The binder covered a surface made mostly of loops, where exposed phenylalanines and prolines lay among lysines, arginines and polar groups. That surface belonged to a ToxN/AbiQ family toxin from a type III toxin-antitoxin system of Eggerthellaceae.

Target sequence: MSGSSSRAAHLFYKGEIMGALNFYTVDQAYIDELQAIEPKVPNVQYEKHNKFVCGVLFRIHGLDYFAPVSSFTKSQKTSFVIKNVNNKPVGSLRFSFMFPIPPDLRAVKSFDEEDYQRKRLLLEEYQYCNRKARQIVSKAQHVYDMATSGKDPHLAAVCCDFKRLEAHLRERQANS

Starting binder, a three-helix design of 64 residues: GLEDLSMEELIAEAHQVPTPAGKELFRELQDAAFADGITADEEDRLIKKYAAILERVEEEARAQ

Predicted starting complex, target first:
């Protein structure tokens, strides 16, 4: 009881986020497993550039949620625009495609494999996301709530089926 | 029209088309949504391109 209360209290003080936002790579076999249940879960591995996700956005029912990072910059109800040091849009977090990832199926993304210009872009995006972490987390939670409550059927239709993914992960955990 | 939809909305609409063409379009849309280095003008062109393809794919599915 006391340990859990201490962590929850920490999350609410001074706008601190339990753990910093990071970029992660995701195990491809896990992506394949989720896509069999929810095809909207995006691919993250490509020949040219592996894609990555940002999180932890929030935790619900013991599951940590992450959102894919996209180069699309237009503002949407279900996204958060990422800006560079010149305050120019350079990408977005796409909360419609967020999904839970167990700790053993993700790894912090290294920028060392990228060329200089891409590494600078990724570092600026990383820094921006951490400067806006409170707003990012708040919006991600809002999208989850609206998609799962029945209050916004259009938003629910564009999102992954979060409850279906969560049910699968409960089964996965029970069988491990 | 469909060209007013977001990429997320186009993906959701393509997901509803059960034909092989619909499934292929769905994958193409997802890959496009995560393409590197997309400008705002390219984003608009991609949406218009895929909206037109989706309209054709939906018409073909209804004809079956």
């Amino acid at each position: 009881m006391s340990g859990s209360s201490s962590r929850a209290a920490h999350l609410f003080y001074k706008g601190e986020i339990m753990g910093a936002l990071n970029f992660y790579t995701v195990d491809q076999a896990y992506i394949d497993e989720l896509q069999a249940i929810e095809p909207k879960v995006p691919n993250v591995q490509y020949e040219k550039h592996n894609k990555f996700v940002c999180g932890v956005l929030f935790r619900i029912h013991g599951l940590d949620y992450f959102a894919p990072v996209s180069s699309f910059t237009k503002s949407q109800k279900t996204s958060f625009v990422i800006k560079n040091v010149n305050n120019k849009p350079v990408g977005s977090l796409r909360f419609s495609f967020m999904f839970p990832i167990p700790p053993d199926l993700r790894a912090v993304k290294s920028f060392d494999e990228e060329d200089y210009q891409r590494k600078r872009l990724l570092l600026e995006e990383y820094q921006y996301c951490n400067r806006k972490a409170r707003q990012i987390v708040s919006k991600a939670q809002h999208v989850y709530d609206m998609a799962t409550s029945g209050k916004d059927p259009h938003l629910a239709a564009v999102c992954c089926d979060f409850k279906r993914l969560e049910a699968h992960l409960r089964e996965r955990q029970a069988n491990s | 029209g469909l060209e007013d939809l977001s990429m997320e909305e186009l993906i959701a609409e393509a997901h509803q088309v059960p034909t092989p063409a619909g499934k292929e379009l769905f994958r193409e849309l997802q890959d496009a949504a995560f393409a590197d280095g997309i400008t705002a003008d390219e984003e608009d062109r991609l949406i218009k391109k895929y909206a037109a393809i989706l309209e054709r794919v939906e018409e073909e599915a209804r004809a079956q």

The binder's first helix lay against the target's Arg94, Ser96 and Phe97, its second ran past Pro39 and Lys40, and its third met the loop from Phe72 to Lys74. All structures and binding effects described here came from prediction, not measurement. Each mutant was built on the best design up to that point, called the current lead.

## Mutant 1: E8D

In the binder's first helix, Glu8 formed a salt bridge with the target's Arg94, hydrogen-bonded to Ser96 and touched Phe97. Relative to the starting design, E8D was predicted to favor complex formation, and it was carried forward. Asp8 kept those partners and added Gln76, suggesting that a shorter acid fitted this polar cluster better.

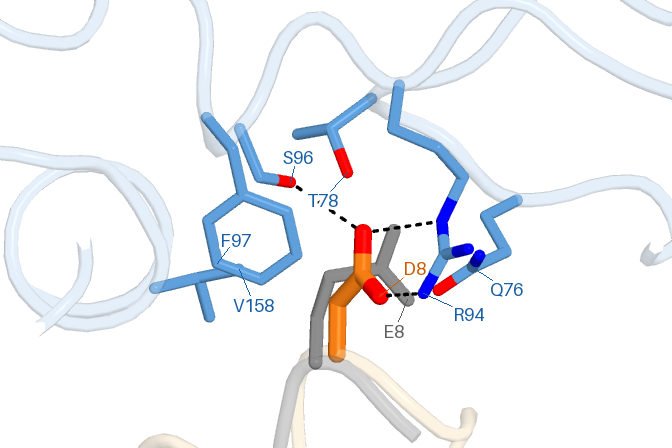
E8D near target Gln76, Arg94, Ser96 and Phe97, with the old side chain gray, the new one orange and target residues blue. Dashes in these pictures mark polar contacts in a single prediction; only those that persist from model to model count as bonds in the text.

## Mutant 2: S6T

Ser6, just before the first helix, hydrogen-bonded to the target's Gln76. The mutant and the current lead were predicted to bind about equally, so the lead stood. Threonine preserved the bond, and its extra methyl group apparently added little.

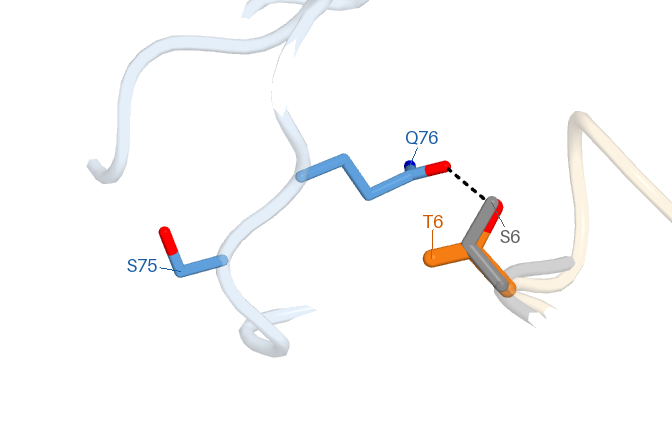
S6T beside target Ser75 and Gln76.

## Mutant 3: S6T, Q30K, F34D

Ser6 contacted the target's Gln76. In the second helix, Gln30 bonded to the target backbone at Pro39 and Lys40, while Phe34 rested against Pro42, Pro68, Ser70, Arg94 and Phe97. After these substitutions, the binder showed a computed gain in affinity, and all three were kept.

Thr6 added contact with Lys74, Lys30 held the Lys40 backbone, and Asp34 hydrogen-bonded to the target's Asn43. Those new polar bonds may have outweighed the lost aromatic packing, though this mutant alone could not assign credit.

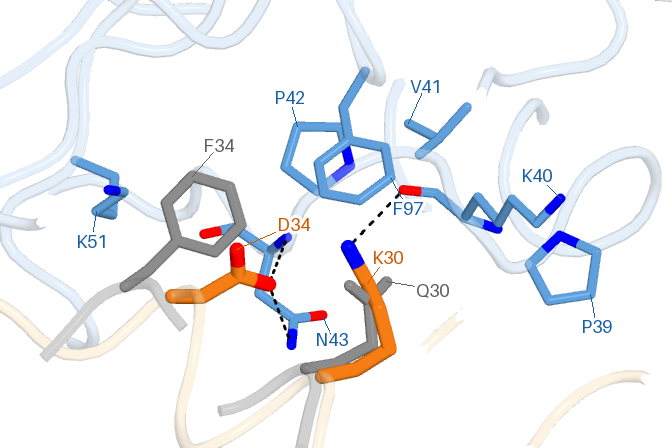
F34D and Q30K near target Lys40, Pro42 and Asn43.

## Mutant 4: H15Y, D31A, A33L

His15 in the first helix touched the target's Lys40. In the second, Asp31 bonded to Asn43, and the Ala33 backbone to Arg94. In the model, the trio seemed to favor complex formation, and this mutant became the current lead.

Tyr15 lay against Pro39 and Lys40, Ala31 had no stable partner, and Leu33 reached the target's Phe72 and Phe97. Burying more nonpolar surface plausibly explained the joint gain.

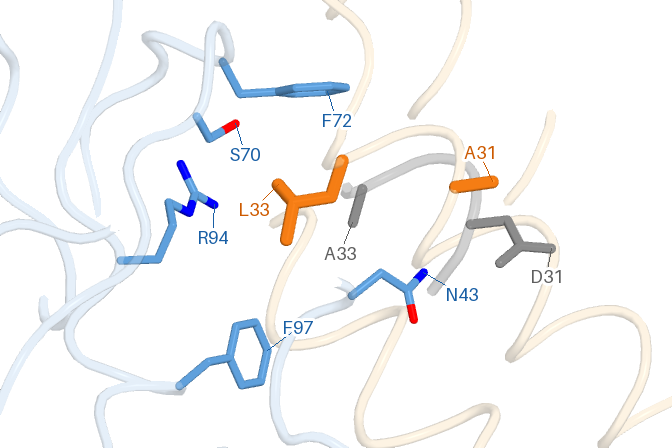
A33L and D31A with target Asn43, Phe72 and Phe97.

## Mutant 5: E43Y

Glu43, in the third helix, leaned on the target's Phe72 and Lys74 and hydrogen-bonded to the backbone of Thr73 and Lys74. Against the current lead, the mutant was predicted to bind far more weakly. Tyrosine kept the packing and bonded to Gln76 but lost the backbone bonds, which probably required a carboxylate.

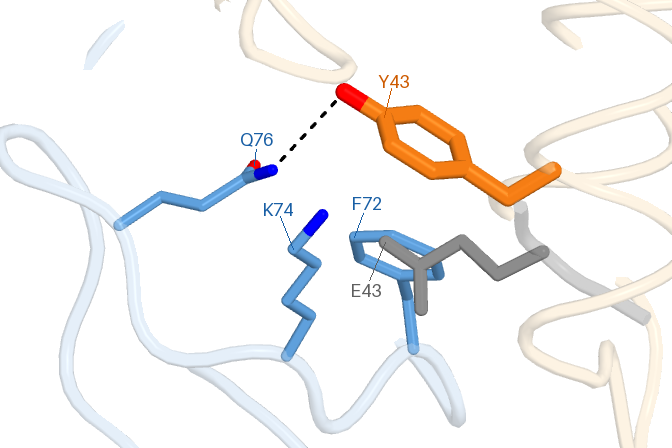
E43Y near target Phe72, Lys74 and Gln76, with the old binder overlaid on the new pose.

## Mutant 6: E55R

Glu55, farther along the third helix, had no lasting contact with the target. E55R brought a gain in predicted affinity and was retained. Arg55 made no lasting contact either, although the backbone of binder residues Asp4 and Leu5 now bonded to the target's Lys74. Local contacts did not explain the gain.

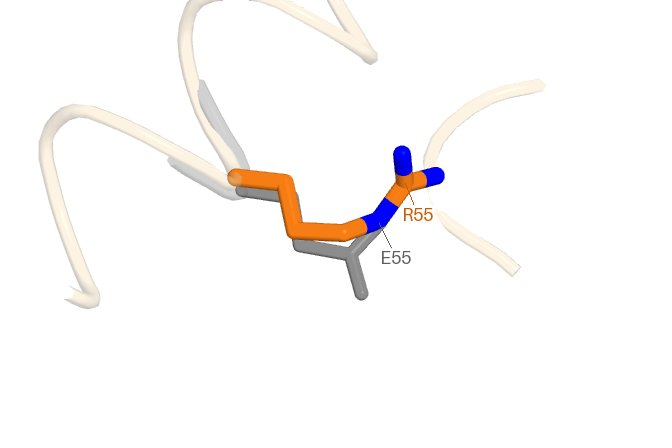
E55R, with no target residue near enough to draw.

## Mutant 7: D8L, E9D, G37D

Asp8 engaged the target's Gln76, Arg94, Ser96 and Phe97. Neighboring Glu9 only grazed Gln76, His154 and Val158, and the loop residue Gly37 brushed Ser71. The substitutions were predicted to strongly disfavor complex formation, and the binder could not be placed reliably. Losing the Asp8 carboxylate was a likely cause, though not an isolated one.

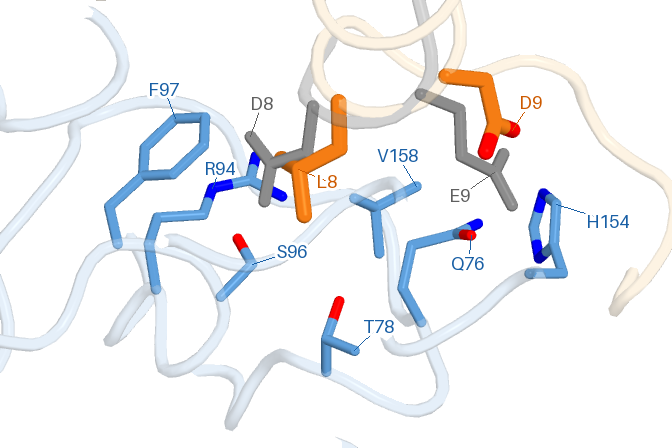
D8L and E9D with target Gln76, Arg94, Ser96 and His154.

## Mutant 8: L33R, D36L, L46F

Leu33 covered the target's Phe72 and Phe97, the loop residue Asp36 paired with Lys51 and Arg118, and Leu46 in the third helix touched Phe72. Modelled binding was much weaker than for the current lead. Arg33 shifted from Phe72 toward Lys40 and Pro42, Leu36 exchanged salt bridges for contact with His49, and Phe46 scarcely reached Phe72. Both charge pairing and nonpolar packing probably suffered.

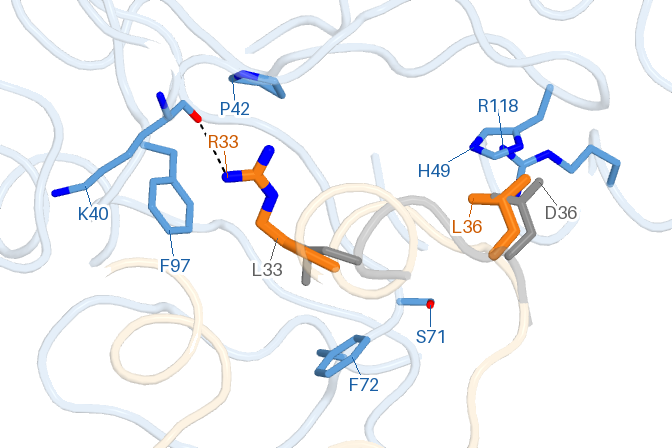
L33R and D36L near target Lys40, His49, Phe97 and Arg118.

## Mutant 9: D34F

Asp34 hydrogen-bonded to the target's Asn43 and, through its backbone, to Lys51. Restoring phenylalanine caused a large loss in computed affinity. The ring contacted Pro42, Tyr46, Pro68, Arg94 and Phe97 but gave up Asn43. This single substitution suggested that a polar bond suited the site better than broad packing.

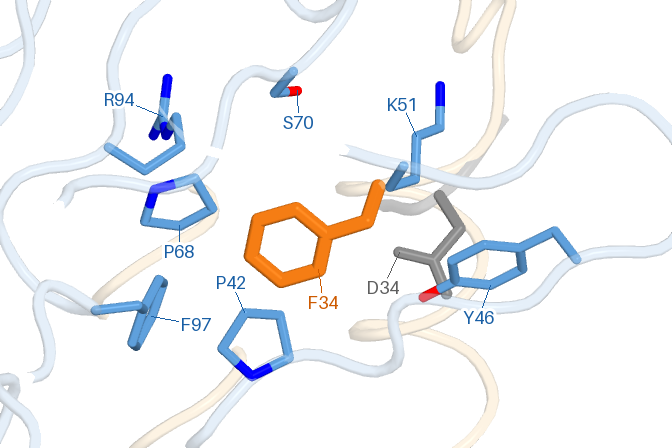
D34F among target Pro42, Tyr46, Pro68, Arg94 and Phe97.

## Mutant 10: F26H, L33A, D34F

Along the second helix, Phe26 touched the target's Pro39 and Lys40, Leu33 met Phe72 and Phe97, and Asp34 bonded to Asn43. Relative to the current lead, this set seemed in the model to disfavor association heavily. His26 retained only Pro39, Ala33 made just a backbone bond to Ser70, and Phe34 again lost Asn43. D34F could have sufficed, leaving the cost of the others unknown.

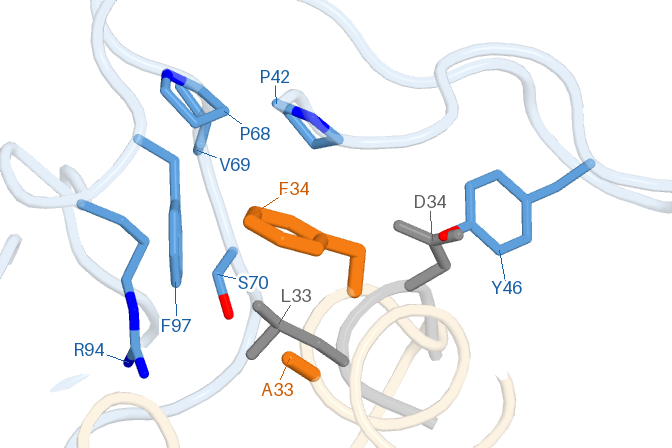
D34F and L33A near target Pro42, Ser70, Arg94 and Phe97.

## Mutant 11: I11L

Ile11, in the first helix, rested on the target's Phe97. The mutant was predicted to bind far less tightly than the current lead. Leucine still touched Phe97, so the contacts offered no clear explanation; isoleucine's branching may simply have fitted better.

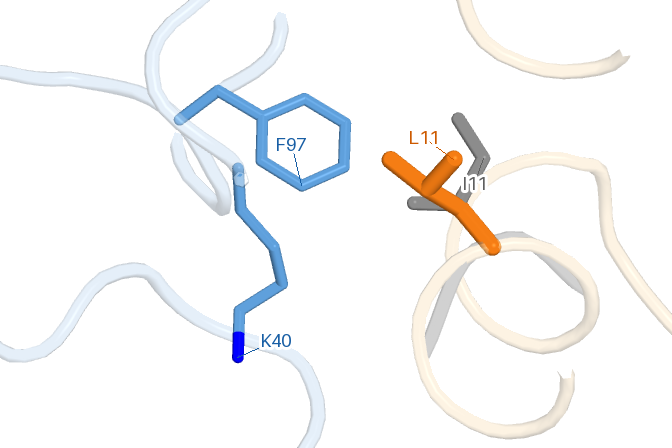
I11L beside target Lys40 and Phe97.

## Mutant 12: E9R, K30R, E43F

Glu9 skimmed the target, while Lys30 bonded to its backbone at Pro39 and Val41, and Glu43 at Thr73 and Lys74. After the substitutions, expected affinity fell steeply. Arg9 grazed Val158, Arg30 switched to the Lys40 backbone, and Phe43 lay against Ser71 and Phe72. As with E43Y, losing the glutamate's hydrogen bonds probably contributed.

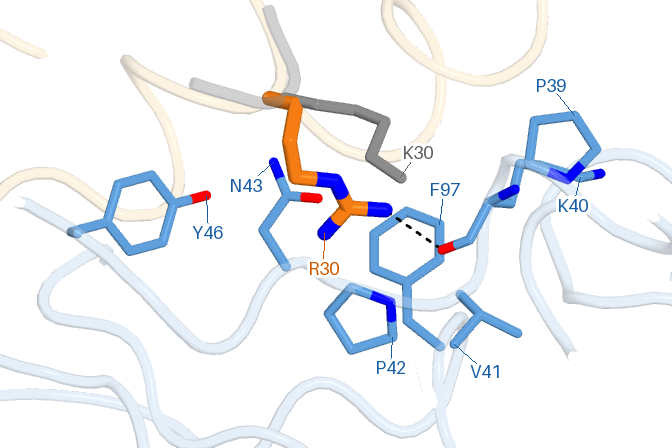
K30R near target Pro39, Lys40, Pro42 and Phe97.

## Mutant 13: M7I, Y15F, I38V

Met7 in the first helix and Ile38 in a loop touched the target's Phe72, and Tyr15 covered Pro39 and Lys40. Together, the substitutions left predicted complex formation essentially unaffected, and they were not adopted. Each new residue kept the same partners, consistent with its similar chemistry.

The bonds from binder Asp4 and Leu5 to Lys74 vanished here, as in many weaker-ranked mutants, so their loss alone was a poor explanation for those results.

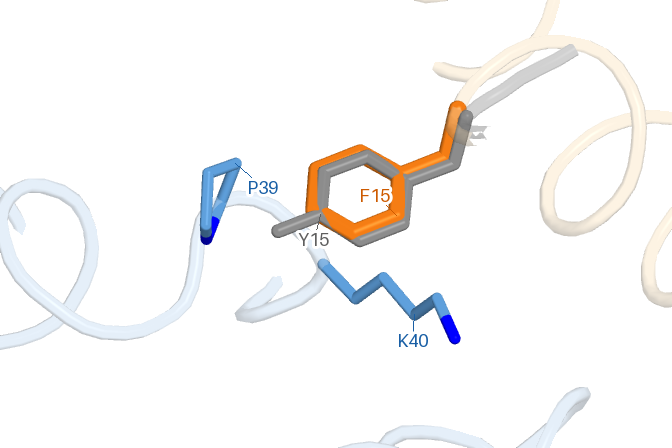
Y15F beside target Pro39 and Lys40.

## Mutant 14: T6W

Thr6 touched the target's Lys74 and hydrogen-bonded to Gln76. Compared with the current lead, the mutant was computed to bind more weakly. Tryptophan touched Gln76 without bonding to it, suggesting that the small hydroxyl-bearing side chains of serine and threonine suited this spot.

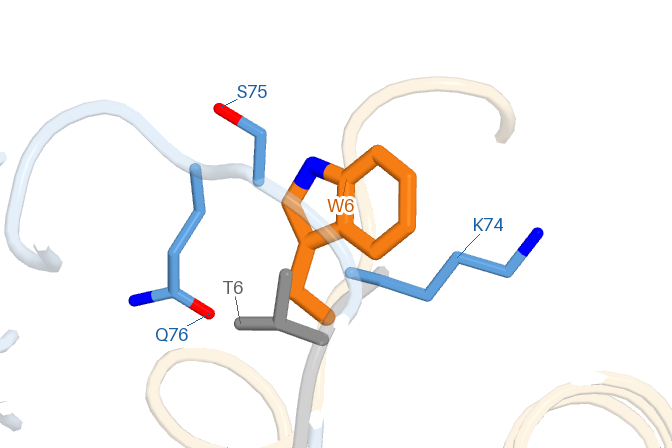
T6W near target Lys74, Ser75 and Gln76.

## Mutant 15: D8E

Asp8 bonded to the target's Gln76, Arg94 and Ser96. With glutamate restored, the binder showed a loss in predicted affinity. Glu8 kept these bonds and even reached Val158, so the preference for aspartate, also seen in mutant 1, presumably reflected geometry or lower flexibility.

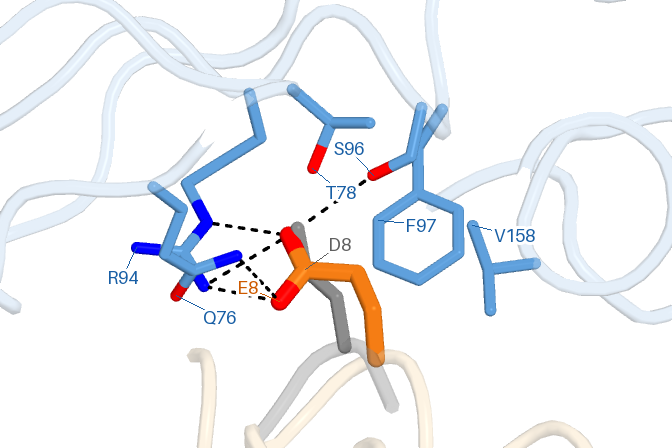
D8E among target Gln76, Arg94, Ser96 and Val158.

## Mutant 16: L5Q, M7K, D8Q

The Leu5 backbone bonded to the target's Lys74, Met7 touched Phe72, and Asp8 paired with Arg94. The combination was predicted to disfavor complex formation severely, and no trustworthy binding geometry emerged. Neutralizing the acid and placing a charge beside Phe72 were both plausible causes.

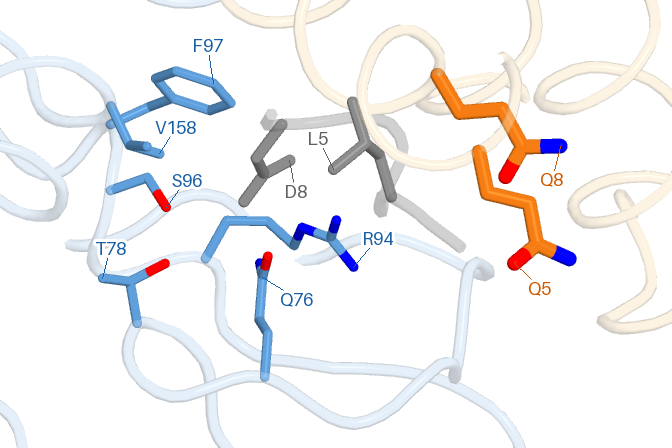
D8Q and L5Q overlaid on the earlier design's pose, near target Gln76, Arg94 and Ser96.

## Mutant 17: M7I, Y15H, L33A

Met7 contacted the target's Phe72, Tyr15 met Pro39 and Lys40, and Leu33 spanned Phe72 and Phe97. This mutant was expected to bind less tightly than the current lead. Ile7 and His15 kept their partners, whereas Ala33 hardly reached the target. The missing leucine was the likeliest cause, although the other substitutions could have contributed.

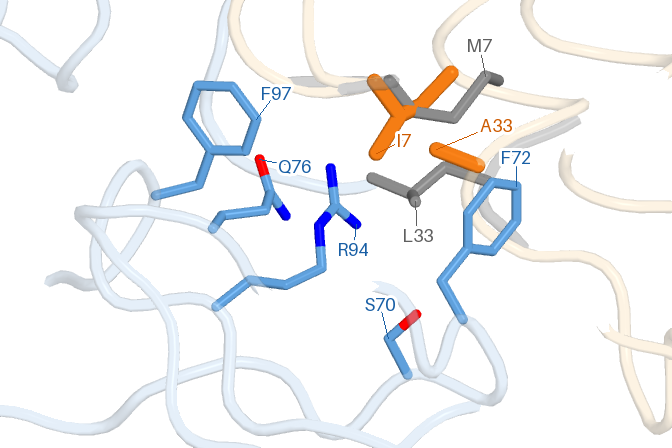
L33A and M7I near target Ser70, Phe72 and Phe97.

## Mutant 18: E9L, F26Q, L46I

Glu9 brushed the target, Phe26 lay on its Pro39 and Lys40, and Leu46 touched its Phe72. Afterward, modelled affinity was far below that of the current lead. Leu9 settled against Val158 and Ile46 kept Phe72, but Gln26 had no stable contact, pointing tentatively to the lost aromatic ring.

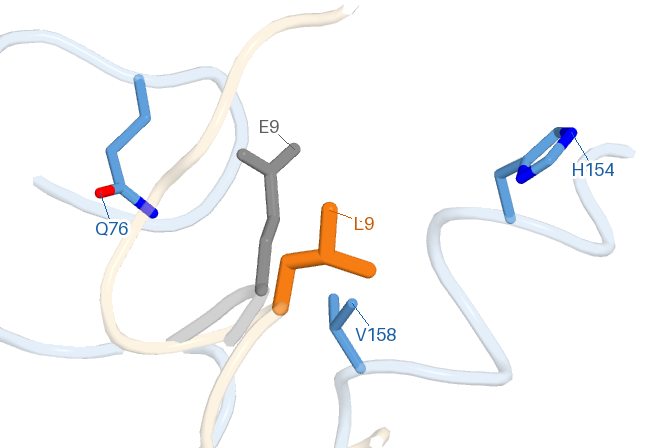
E9L with target Gln76, His154 and Val158.

## Mutant 19: E43W

Glu43 held the target backbone at Thr73 and Lys74. Relative to the current lead, E43W was predicted to disfavor complex formation greatly. No dependable pose was available to inspect, but the result fitted the inference that aromatic bulk could not replace this carboxylate.

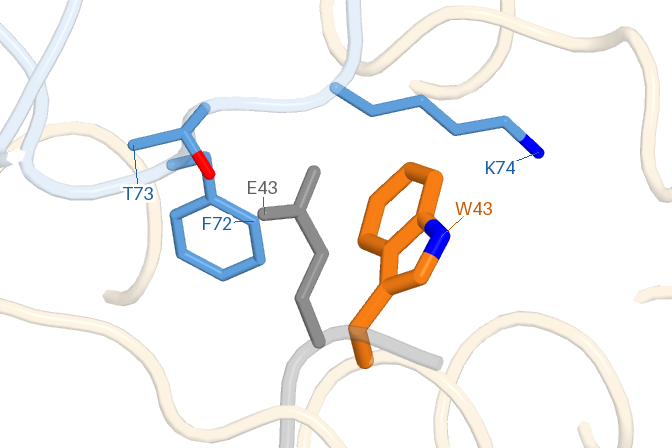
E43W overlaid on the earlier design's pose, beside target Phe72, Thr73 and Lys74.

## What the predictions favored

The best design was mutant 6, which carried S6T, E8D, H15Y, Q30K, D31A, A33L, F34D and E55R. Its interface was modelled with confidence, and its predicted binding was far better than that of the starting design.

Final sequence: GLEDLTMDELIAEAYQVPTPAGKELFRELKAALDADGITADEEDRLIKKYAAILRRVEEEARAQ

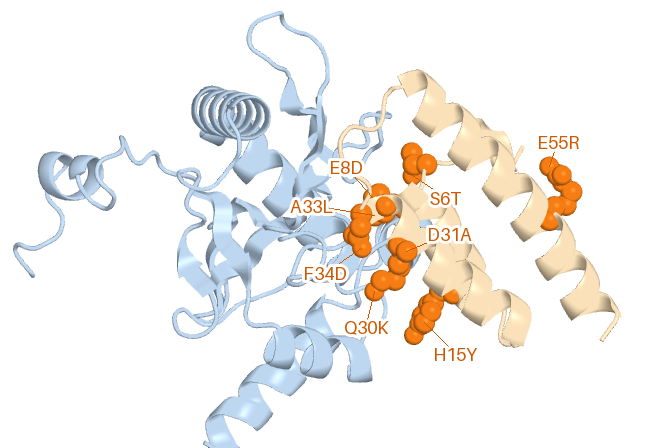
The final complex, with the target pale blue, the binder pale orange and side chains that differ from the start as orange spheres.

The predictions most clearly favored well-placed acids on the binder: Asp8 facing the target's Gln76, Arg94 and Ser96, Asp34 facing Asn43, and Glu43 facing the backbone of Thr73 and Lys74. Single substitutions also supported Ile11 against Phe97, serine or threonine at position 6 beside Gln76, and, for unclear reasons, Arg55.

Combined substitutions gave softer support for nonpolar side chains at binder positions 7, 33, 38 and 46 around the target's Phe72, aromatic rings at 15 and 26 over Pro39 and Lys40, and Asp36 near Lys51 and Arg118.

The predictions argued against aromatic residues at binder positions 6, 34 and 43, and against removing the acid at 8 or the packing at 26 and 33. Even the conservative D8E and I11L lowered predicted affinity, so this surface appeared to favor exact side-chain shape as well as suitable chemistry.